# Design review: a minibinder against a Pseudoalteromonas DUF4440 protein

The target is a DUF4440 domain-containing protein from Pseudoalteromonas, possibly a single domain of it. Its site combines a hydrophobic patch formed by helices and strands, several charged side chains, and loops rich in lysine and arginine.

Target sequence: MMSKIKAQTLAQLIELERTLMSEEVRSNASRLNELLDERFIEVSADGRRFDKDNVLARLPKEQAKGRKPTFHNQDFEGRMLCADVAQLSYRGALRRIKGGQWHYSVRMSIWCLNSNQDWRLVYHQGTPCEAFQLSR

Starting binder, 89 residues: GKIEYLKKYIFTIKLRNGDYPYAYRVYAYVIRDENGKLKLVLAIYDLDPDAYSLDVGDPRIPSIVILELKSGDLTEDEAKKIVKELLEA

Here is the predicted structure of the unmutated complex.
Amino acid sequence: MMSKIKAQTLAQLIELERTLMSEEVRSNASRLNELLDERFIEVSADGRRFDKDNVLARLPKEQAKGRKPTFHNQDFEGRMLCADVAQLSYRGALRRIKGGQWHYSVRMSIWCLNSNQDWRLVYHQGTPCEAFQLSR
Amino acid sequence: GKIEYLKKYIFTIKLRNGDYPYAYRVYAYVIRDENGKLKLVLAIYDLDPDAYSLDVGDPRIPSIVILELKSGDLTEDEAKKIVKELLEA
Repeated sequence: MMSKIKAQTLAQLIELERTLMSEEVRSNASRLNELLDERFIEVSADGRRFDKDNVLARLPKEQAKGRKPTFHNQDFEGRMLCADVAQLSYRGALRRIKGGQWHYSVRMSIWCLNSNQDWRLVYHQGTPCEAFQLSR
Repeated sequence: GKIEYLKKYIFTIKLRNGDYPYAYRVYAYVIRDENGKLKLVLAIYDLDPDAYSLDVGDPRIPSIVILELKSGDLTEDEAKKIVKELLEA
């Protein structure tokens, strides 16, 4: 049985996930570099693979273009895969254009502790899903 | 009720924010919905697929915006103006 995640650790990972999605961090390559593990990989819903270099080169430019999606992420769950590896799962809604319809997905992230005991994001993936009721 | 399609426009909006040019392909439909109300339905595709790091959805899936219209006479130029205002908000 995988170890139950401690409430403190879960809260920490949720806060890191929300920080990663913030305008401040997404527009700042130095802040992104601090949160992403060197081995970071993400896979888009259309099957495209991006690594850390891709994110650092592209995401701040996206934010500079004024592409600032609104995120509404809810229903976070966490579990420990091993002592220094955690999985965070949640339902996310995003809207790319003010007044537009939401895009809904189930999402997961894998966070790992490094040698300094800092959590770093190693993997992210979202899967489109049916619409769900947004919480407050 | 039936949805009636009255007009269809397809156009590209090109914008610049500082040194970063970008473009959108827009499909704009003027419809009468099943309740008889006039709507503008916009499907807006971002033409820069590399912009979606930290996967914020499939870039090939458009942003959908639905707006109420007072008249079915909307021109392509008027639709372009509406989209530019939405994108610049």

Every statement about binding rests on a prediction, with structures and outcomes alike computed rather than measured. Each variant is compared with the parent sequence, the best design so far, and substituted positions always belong to the binder.

## 1. Positions 59 and 86

The substitutions are P to L at loop position 59, which rests on target D46, and L to Y at helix position 86, which grazes target I97 and K98. The prediction suggests that this variant binds less strongly than the parent sequence. L59 shifts to target R96, and Y86 hydrogen-bonds to the target K98 backbone. Losing the proline may loosen the loop, though neither substitution is isolated.

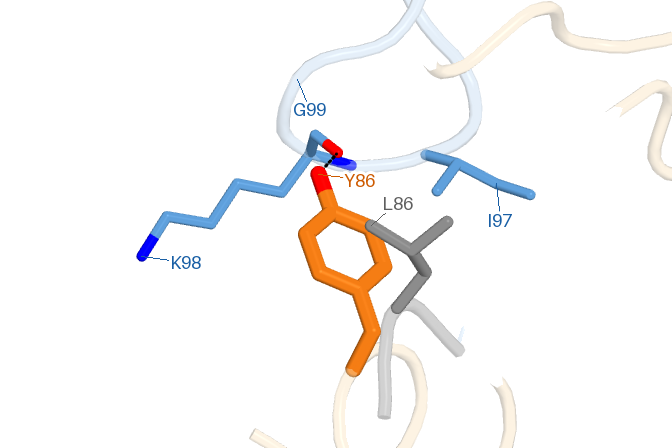
L to Y at position 86 beside target I97, K98 and G99, with the old side chain gray, the new one orange and target residues blue. Here and below, any dashes link polar atoms that lie close in one sampled model; some don't hold up in repeat predictions, and the text doesn't count them.

## 2. Positions 60 and 89

R to I at loop position 60 replaces the salt-bridge partner of target D46, while A to S at position 89 alters a terminus without steady contacts. The variant is predicted to leave the binder less able to bind. I60 only brushes target D46, as S89 does K98, making the lost charge pair the likeliest cause.

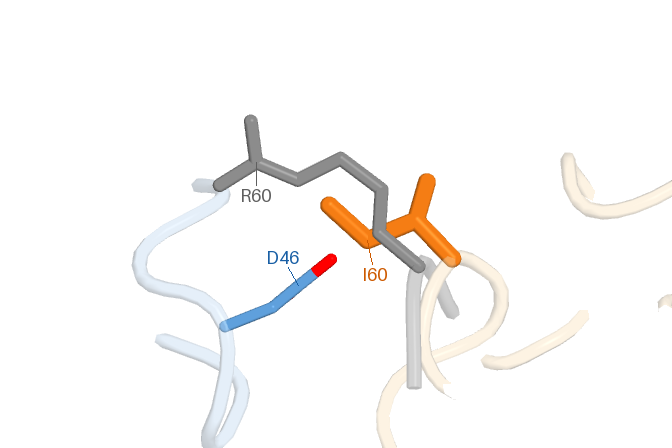
R to I at position 60 beside target D46.

## 3. Positions 59 and 64

P to H at position 59, against target D46, accompanies I to Q at strand position 64, whose backbone pairs with target Q101. Carrying both, the binder is impaired in predicted binding. H59 hydrogen-bonds to target D46 and Q64 preserves the pairing, but binder D48 loses its salt bridge to target R67. Again, proline may matter for loop shape.

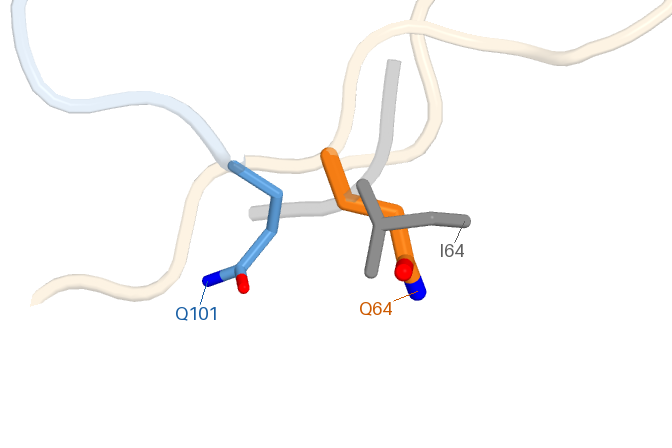
I to Q at position 64 beside target Q101.

## 4. Positions 53 and 55

The loop takes S to T at position 53, which touches target V55 and L59, and D to L at position 55, which skims target E42, R107 and H124. The computed effect on binding is about neutral, and the parent sequence stays. T53 hydrogen-bonds to target R26 and E62, while L55 meets target L20, M21, F71 and H124. Binder L54 loses packing on target L20 and E42, perhaps cancelling those gains.

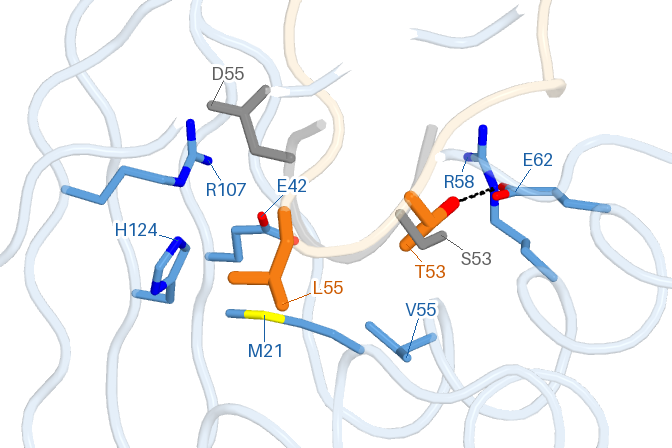
S to T at position 53 and D to L at position 55, amid target M21, E42, E62 and H124.

## 5. Positions 49, 53, 56 and 63

P to K at position 49 and V to T at position 56 alter residues whose backbones bond to target R48 and R96, respectively. S to V at position 53 and S to D at position 63 alter residues lying against target V55 and L59, and against I97. Binding is expected to decrease sharply. No reliable bound arrangement emerges, so contacts cannot explain the drop.

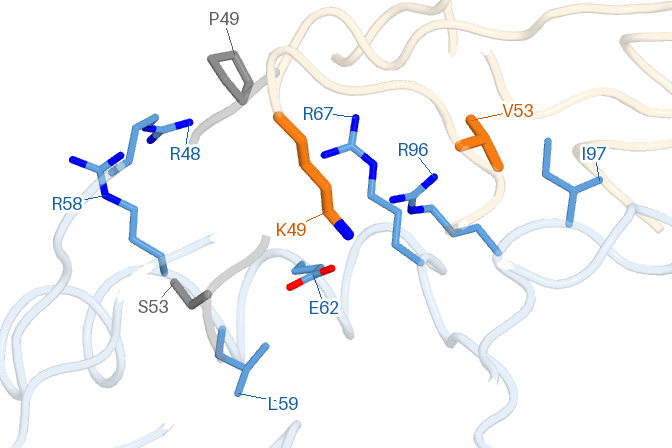
S to V at position 53 and P to K at position 49, laid onto the earlier design's pose near target R48, R58, E62 and R96.

## 6. Positions 20 and 53

Y to E at strand position 20 removes a ring lying against target K61, A64 and K65. It comes with S to T at position 53, beside target V55 and L59. In the prediction, this variant seems to bind more strongly, and both substitutions are carried forward. T53 contacts target F50 and R58 and hydrogen-bonds to E62, while E20 just reaches target K65. Threonine's paired hydroxyl and methyl may help, as may an acid near lysines; their shares are unresolved.

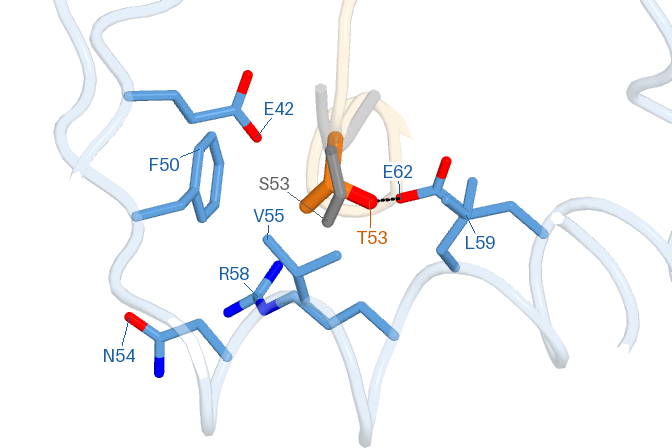
S to T at position 53 among target F50, V55, R58, L59 and E62.

## 7. Position 58

D to Y at loop position 58 removes an acid sitting against the like-charged target D46. The variant is predicted to leave the binder less able to bind. Y58 finds no steady partner, and the links from binder T53 to target E62 and binder D55 to target R107 disappear. Aspartate may support the loop's shape despite the apparent repulsion.

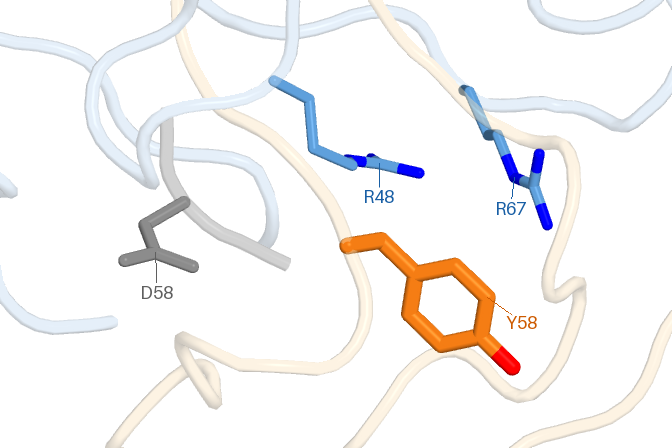
D to Y at position 58, with the old binder laid onto the new pose near target R48 and R67.

## 8. Position 62

P to Y at position 62 changes a loop residue in marginal contact with target R96 and H103. With tyrosine, the binder is impaired in modelled binding. Y62 makes backbone hydrogen bonds to both, but binder I44 leaves target I97 and binder T53 leaves target R58. The local gain may come at the expense of the wider fit.

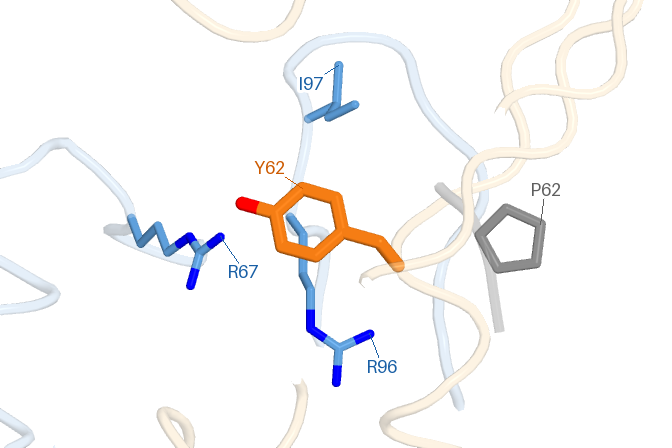
P to Y at position 62 beside target R67, R96 and I97.

## 9. Positions 17, 20, 64 and 86

N to I at position 17 replaces a residue bonded to the target A64 backbone, and E to Y at position 20 restores the ring near target K65. They join I to T at position 64, paired with target Q101, and L to V at position 86, near target I97 and K98. The predicted effect is strongly unfavorable. Y20 rests on target K65 and T64 stays paired, but I17 loses the hydrogen bond, one plausible contributor.

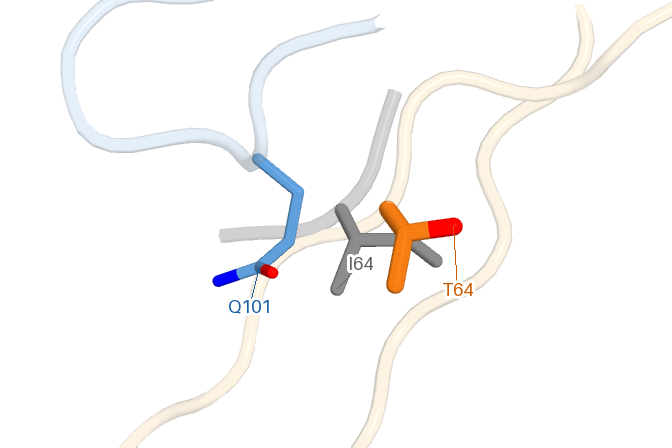
I to T at position 64 beside target Q101.

## 10. Position 58

D to N at position 58 neutralizes the residue touching target D46 while keeping its size. Binding is expected to decrease relative to the parent sequence. N58 keeps that contact, but binder Y52 leaves target R96 and binder T53 leaves target F50 and R58. The carboxylate itself may help organize the loop.

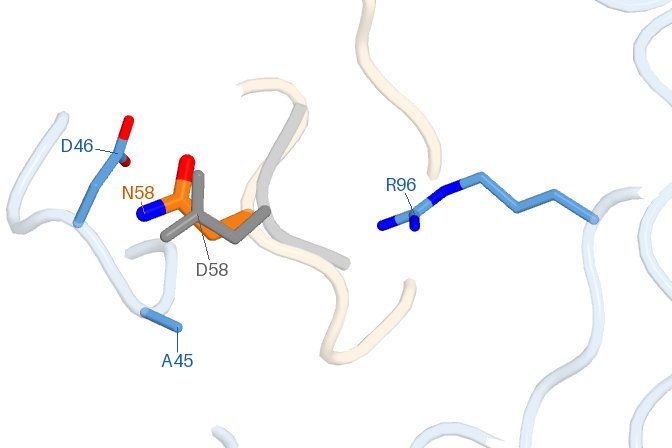
D to N at position 58 beside target A45, D46 and R96.

## 11. Positions 54, 55, 58 and 60

L to F at position 54 enlarges a residue on target L20, E42 and L59, and D to W at position 55 replaces the salt-bridge partner of target R107. D to Y at position 58 and R to N at position 60 change two neighbors of target D46. As modelled, the variant seems to bind less strongly. F54 and W55 spread across the hydrophobic patch, including target L20 and L121, and Y58 reaches target L94, while N60 disengages. The added packing apparently fails to make up for the charged residues removed.

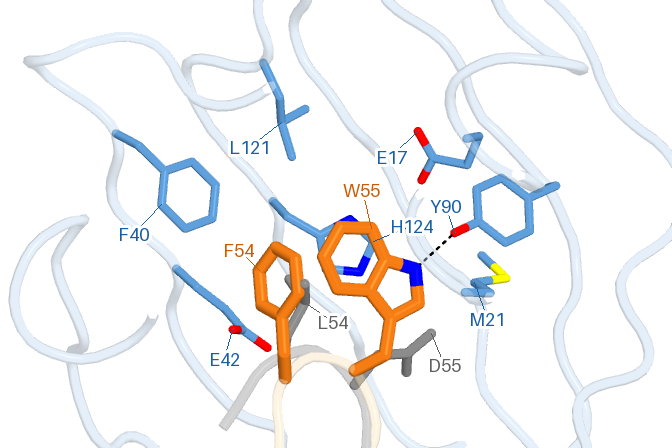
L to F at position 54 and D to W at position 55, amid target M21, F40, L121 and H124.

## 12. Position 52

Y to S at loop position 52 removes a ring resting on target R67 and R96. This is predicted to leave the binder less able to bind. S52 scarcely reaches target F50 and E62, and binder T53 loses a hydrogen bond to E62. An aromatic face probably suits the flat arginine groups better than a small serine.

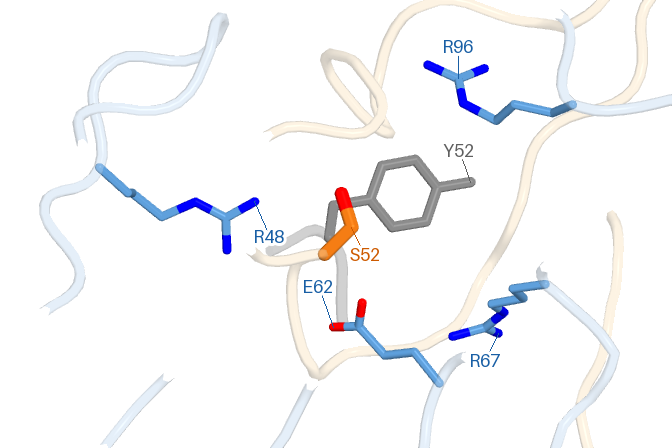
Y to S at position 52 among target R48, E62, R67 and R96.

## 13. Positions 52 to 55

Y to V at position 52 and T to W at position 53 replace residues touching target R67 and R96, and F50, R58 and E62, respectively. They join L to Y at position 54, on the hydrophobic patch, and D to W at position 55, paired with target R107. Carrying these, the binder is impaired in predicted binding. Y54 and W55 both meet target L121 and H124, but V52 and W53 largely disengage, which may outweigh that packing.

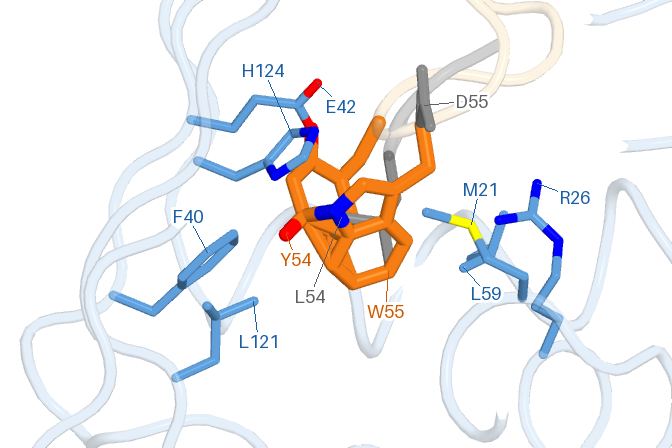
L to Y at position 54 and D to W at position 55, amid target M21, F40, E42 and H124.

## 14. Positions 52, 53, 61 and 64

This variant combines Y to R at position 52, on target R67 and R96; T to V at position 53, bonded to target E62; I to E at position 61, backbone-bonded to target R96; and I to Q at position 64, paired with target Q101. The computed effect is strongly unfavorable. R52 sits near target R96, V53 touches only target V55, E61 moves to target H103, and Q64 stays paired. Repulsion between the arginines and the missing hydroxyl are plausible causes.

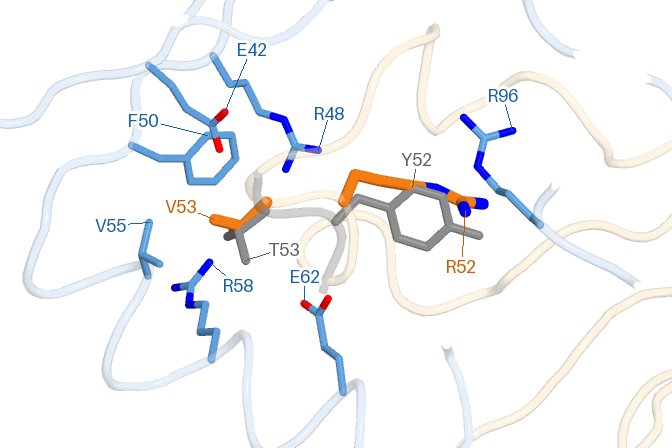
Y to R at position 52 and T to V at position 53, amid target F50, V55, E62 and R96.

## 15. Positions 20 and 51

E to Q at position 20 and A to H at position 51 alter light contacts, the first with target K65, the second with target R58, E62 and R67. Binding is expected to fall steeply. Q20 has no steady partner and H51 grazes target E62, while binder L54 and D55 lose their bonds to target R26 and R107. Histidine's bulk may displace the loop, though the lost charge could also matter.

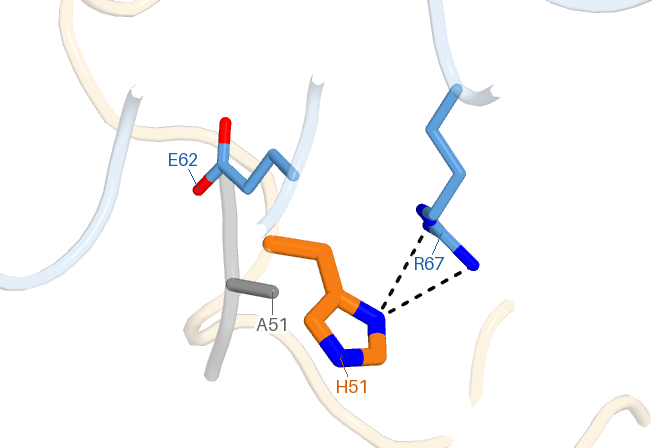
A to H at position 51 beside target E62 and R67.

## 16. Position 53

T to D at position 53 replaces the residue that touches target F50 and R58 and bonds to E62. The prediction suggests that this variant binds far less strongly. D53 holds no steady contact, and binder L54 and D55 let go of target L59 and R107. Target E62 probably repels the new acid, unseating this stretch of loop.

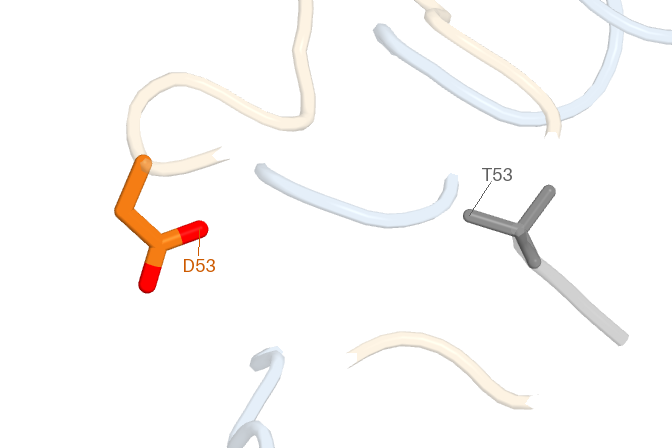
T to D at position 53, with the old binder laid onto the new pose.

## 17. Position 63

S to D at strand position 63 changes a residue that hydrogen-bonds to target R96 and rests on I97. The variant is predicted to leave the binder better able to bind, and it becomes the parent sequence. D63 keeps target I97, forms a salt bridge with R96 and hydrogen-bonds to H103. An acid likely suits this basic surface, a benefit unseen among the substitutions of variant 5.

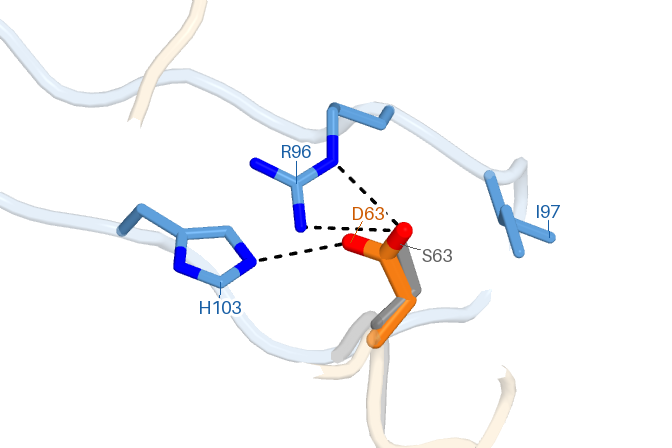
S to D at position 63 beside target R96, I97 and H103.

## 18. Positions 55, 56, 61 and 77

D to G at position 55 removes the salt-bridge partner of target R107. V to G at position 56 and I to V at position 61 trim residues backbone-bonded to target R96, while D to E at helix position 77 lies outside the interface. Carrying these, the binder is improved in predicted binding, and all four are kept. G55 and V61 make only faint contacts and G56 retains its bond. Binder D50 gains a salt bridge to target R58, and binder T53 a backbone bond to target R26. The glycines may let the loop settle, but no substitution is isolated.

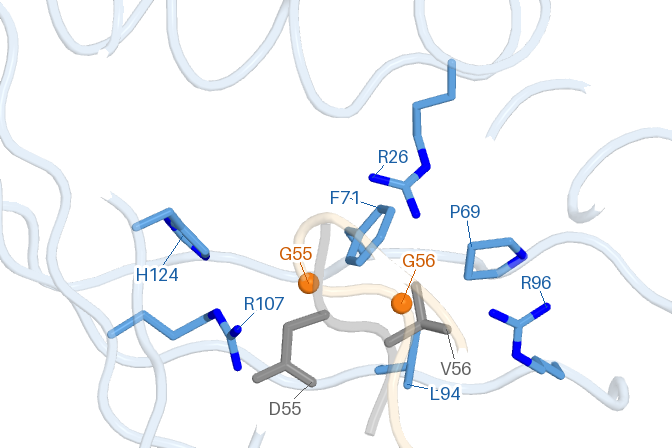
D to G at position 55 and V to G at position 56, amid target R26, F71, R96 and R107.

## 19. Position 54

L to M at position 54 changes the residue seated on target L20, L59 and H124. There is essentially no predicted effect, so leucine stays. M54 touches target L20, F40, V55 and L59 and keeps the backbone bonds to R26 and E42. The patch seems to accept either medium-sized hydrophobic side chain.

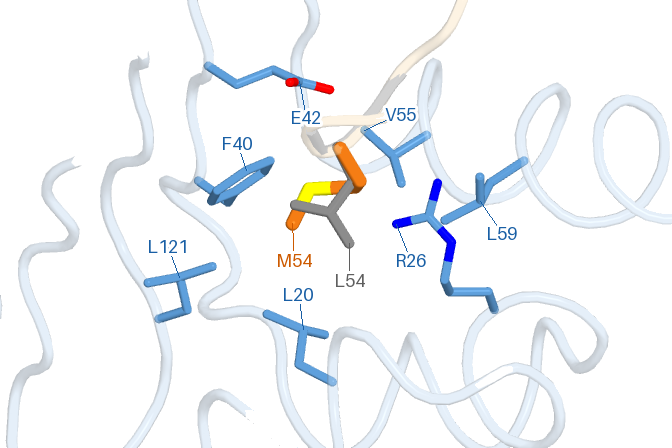
L to M at position 54 among target L20, F40, V55 and L59.

## What the target wants

The best design is variant 18, predicted to bind far better than the start. It carries E20, T53, G55, G56, V61, D63 and E77.

Final sequence: GKIEYLKKYIFTIKLRNGDEPYAYRVYAYVIRDENGKLKLVLAIYDLDPDAYTLGGGDPRVPDIVILELKSGDLTEEEAKKIVKELLEA

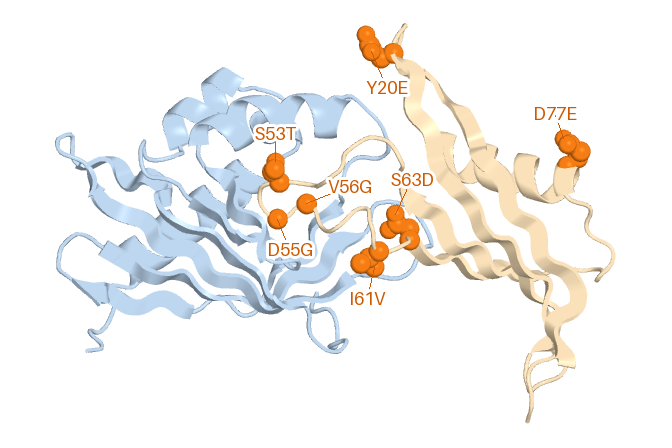
The final complex, with the target pale blue, the binder pale orange and side chains that differ from the start as orange spheres.

The predictions favor an interface centered on binder positions 52 to 54: an aromatic ring at 52 against target R96, threonine at 53 between target F50, R58 and E62, and leucine or methionine at 54 on the hydrophobic patch. Glycines at 55 and 56 appear to suit this arrangement.

Around that center, they favor complementary charge: binder E20 by target K65, D50 by target R48 and R58, D63 near target R96 and H103, and R60 by target D46. Binder N17 and I64 add hydrogen bonds to the target backbone at A64 and Q101.

They disfavor an acid at 53, serine at 52, and the tested replacements of binder D58 and P62. Less certainly, since these changes come in groups, they disfavor replacing binder N17, A51, P59 or R60, or filling 54 and 55 with aromatics. On this target, added contacts alone are a poor guide to predicted binding, and keeping the loop seated seems to matter more.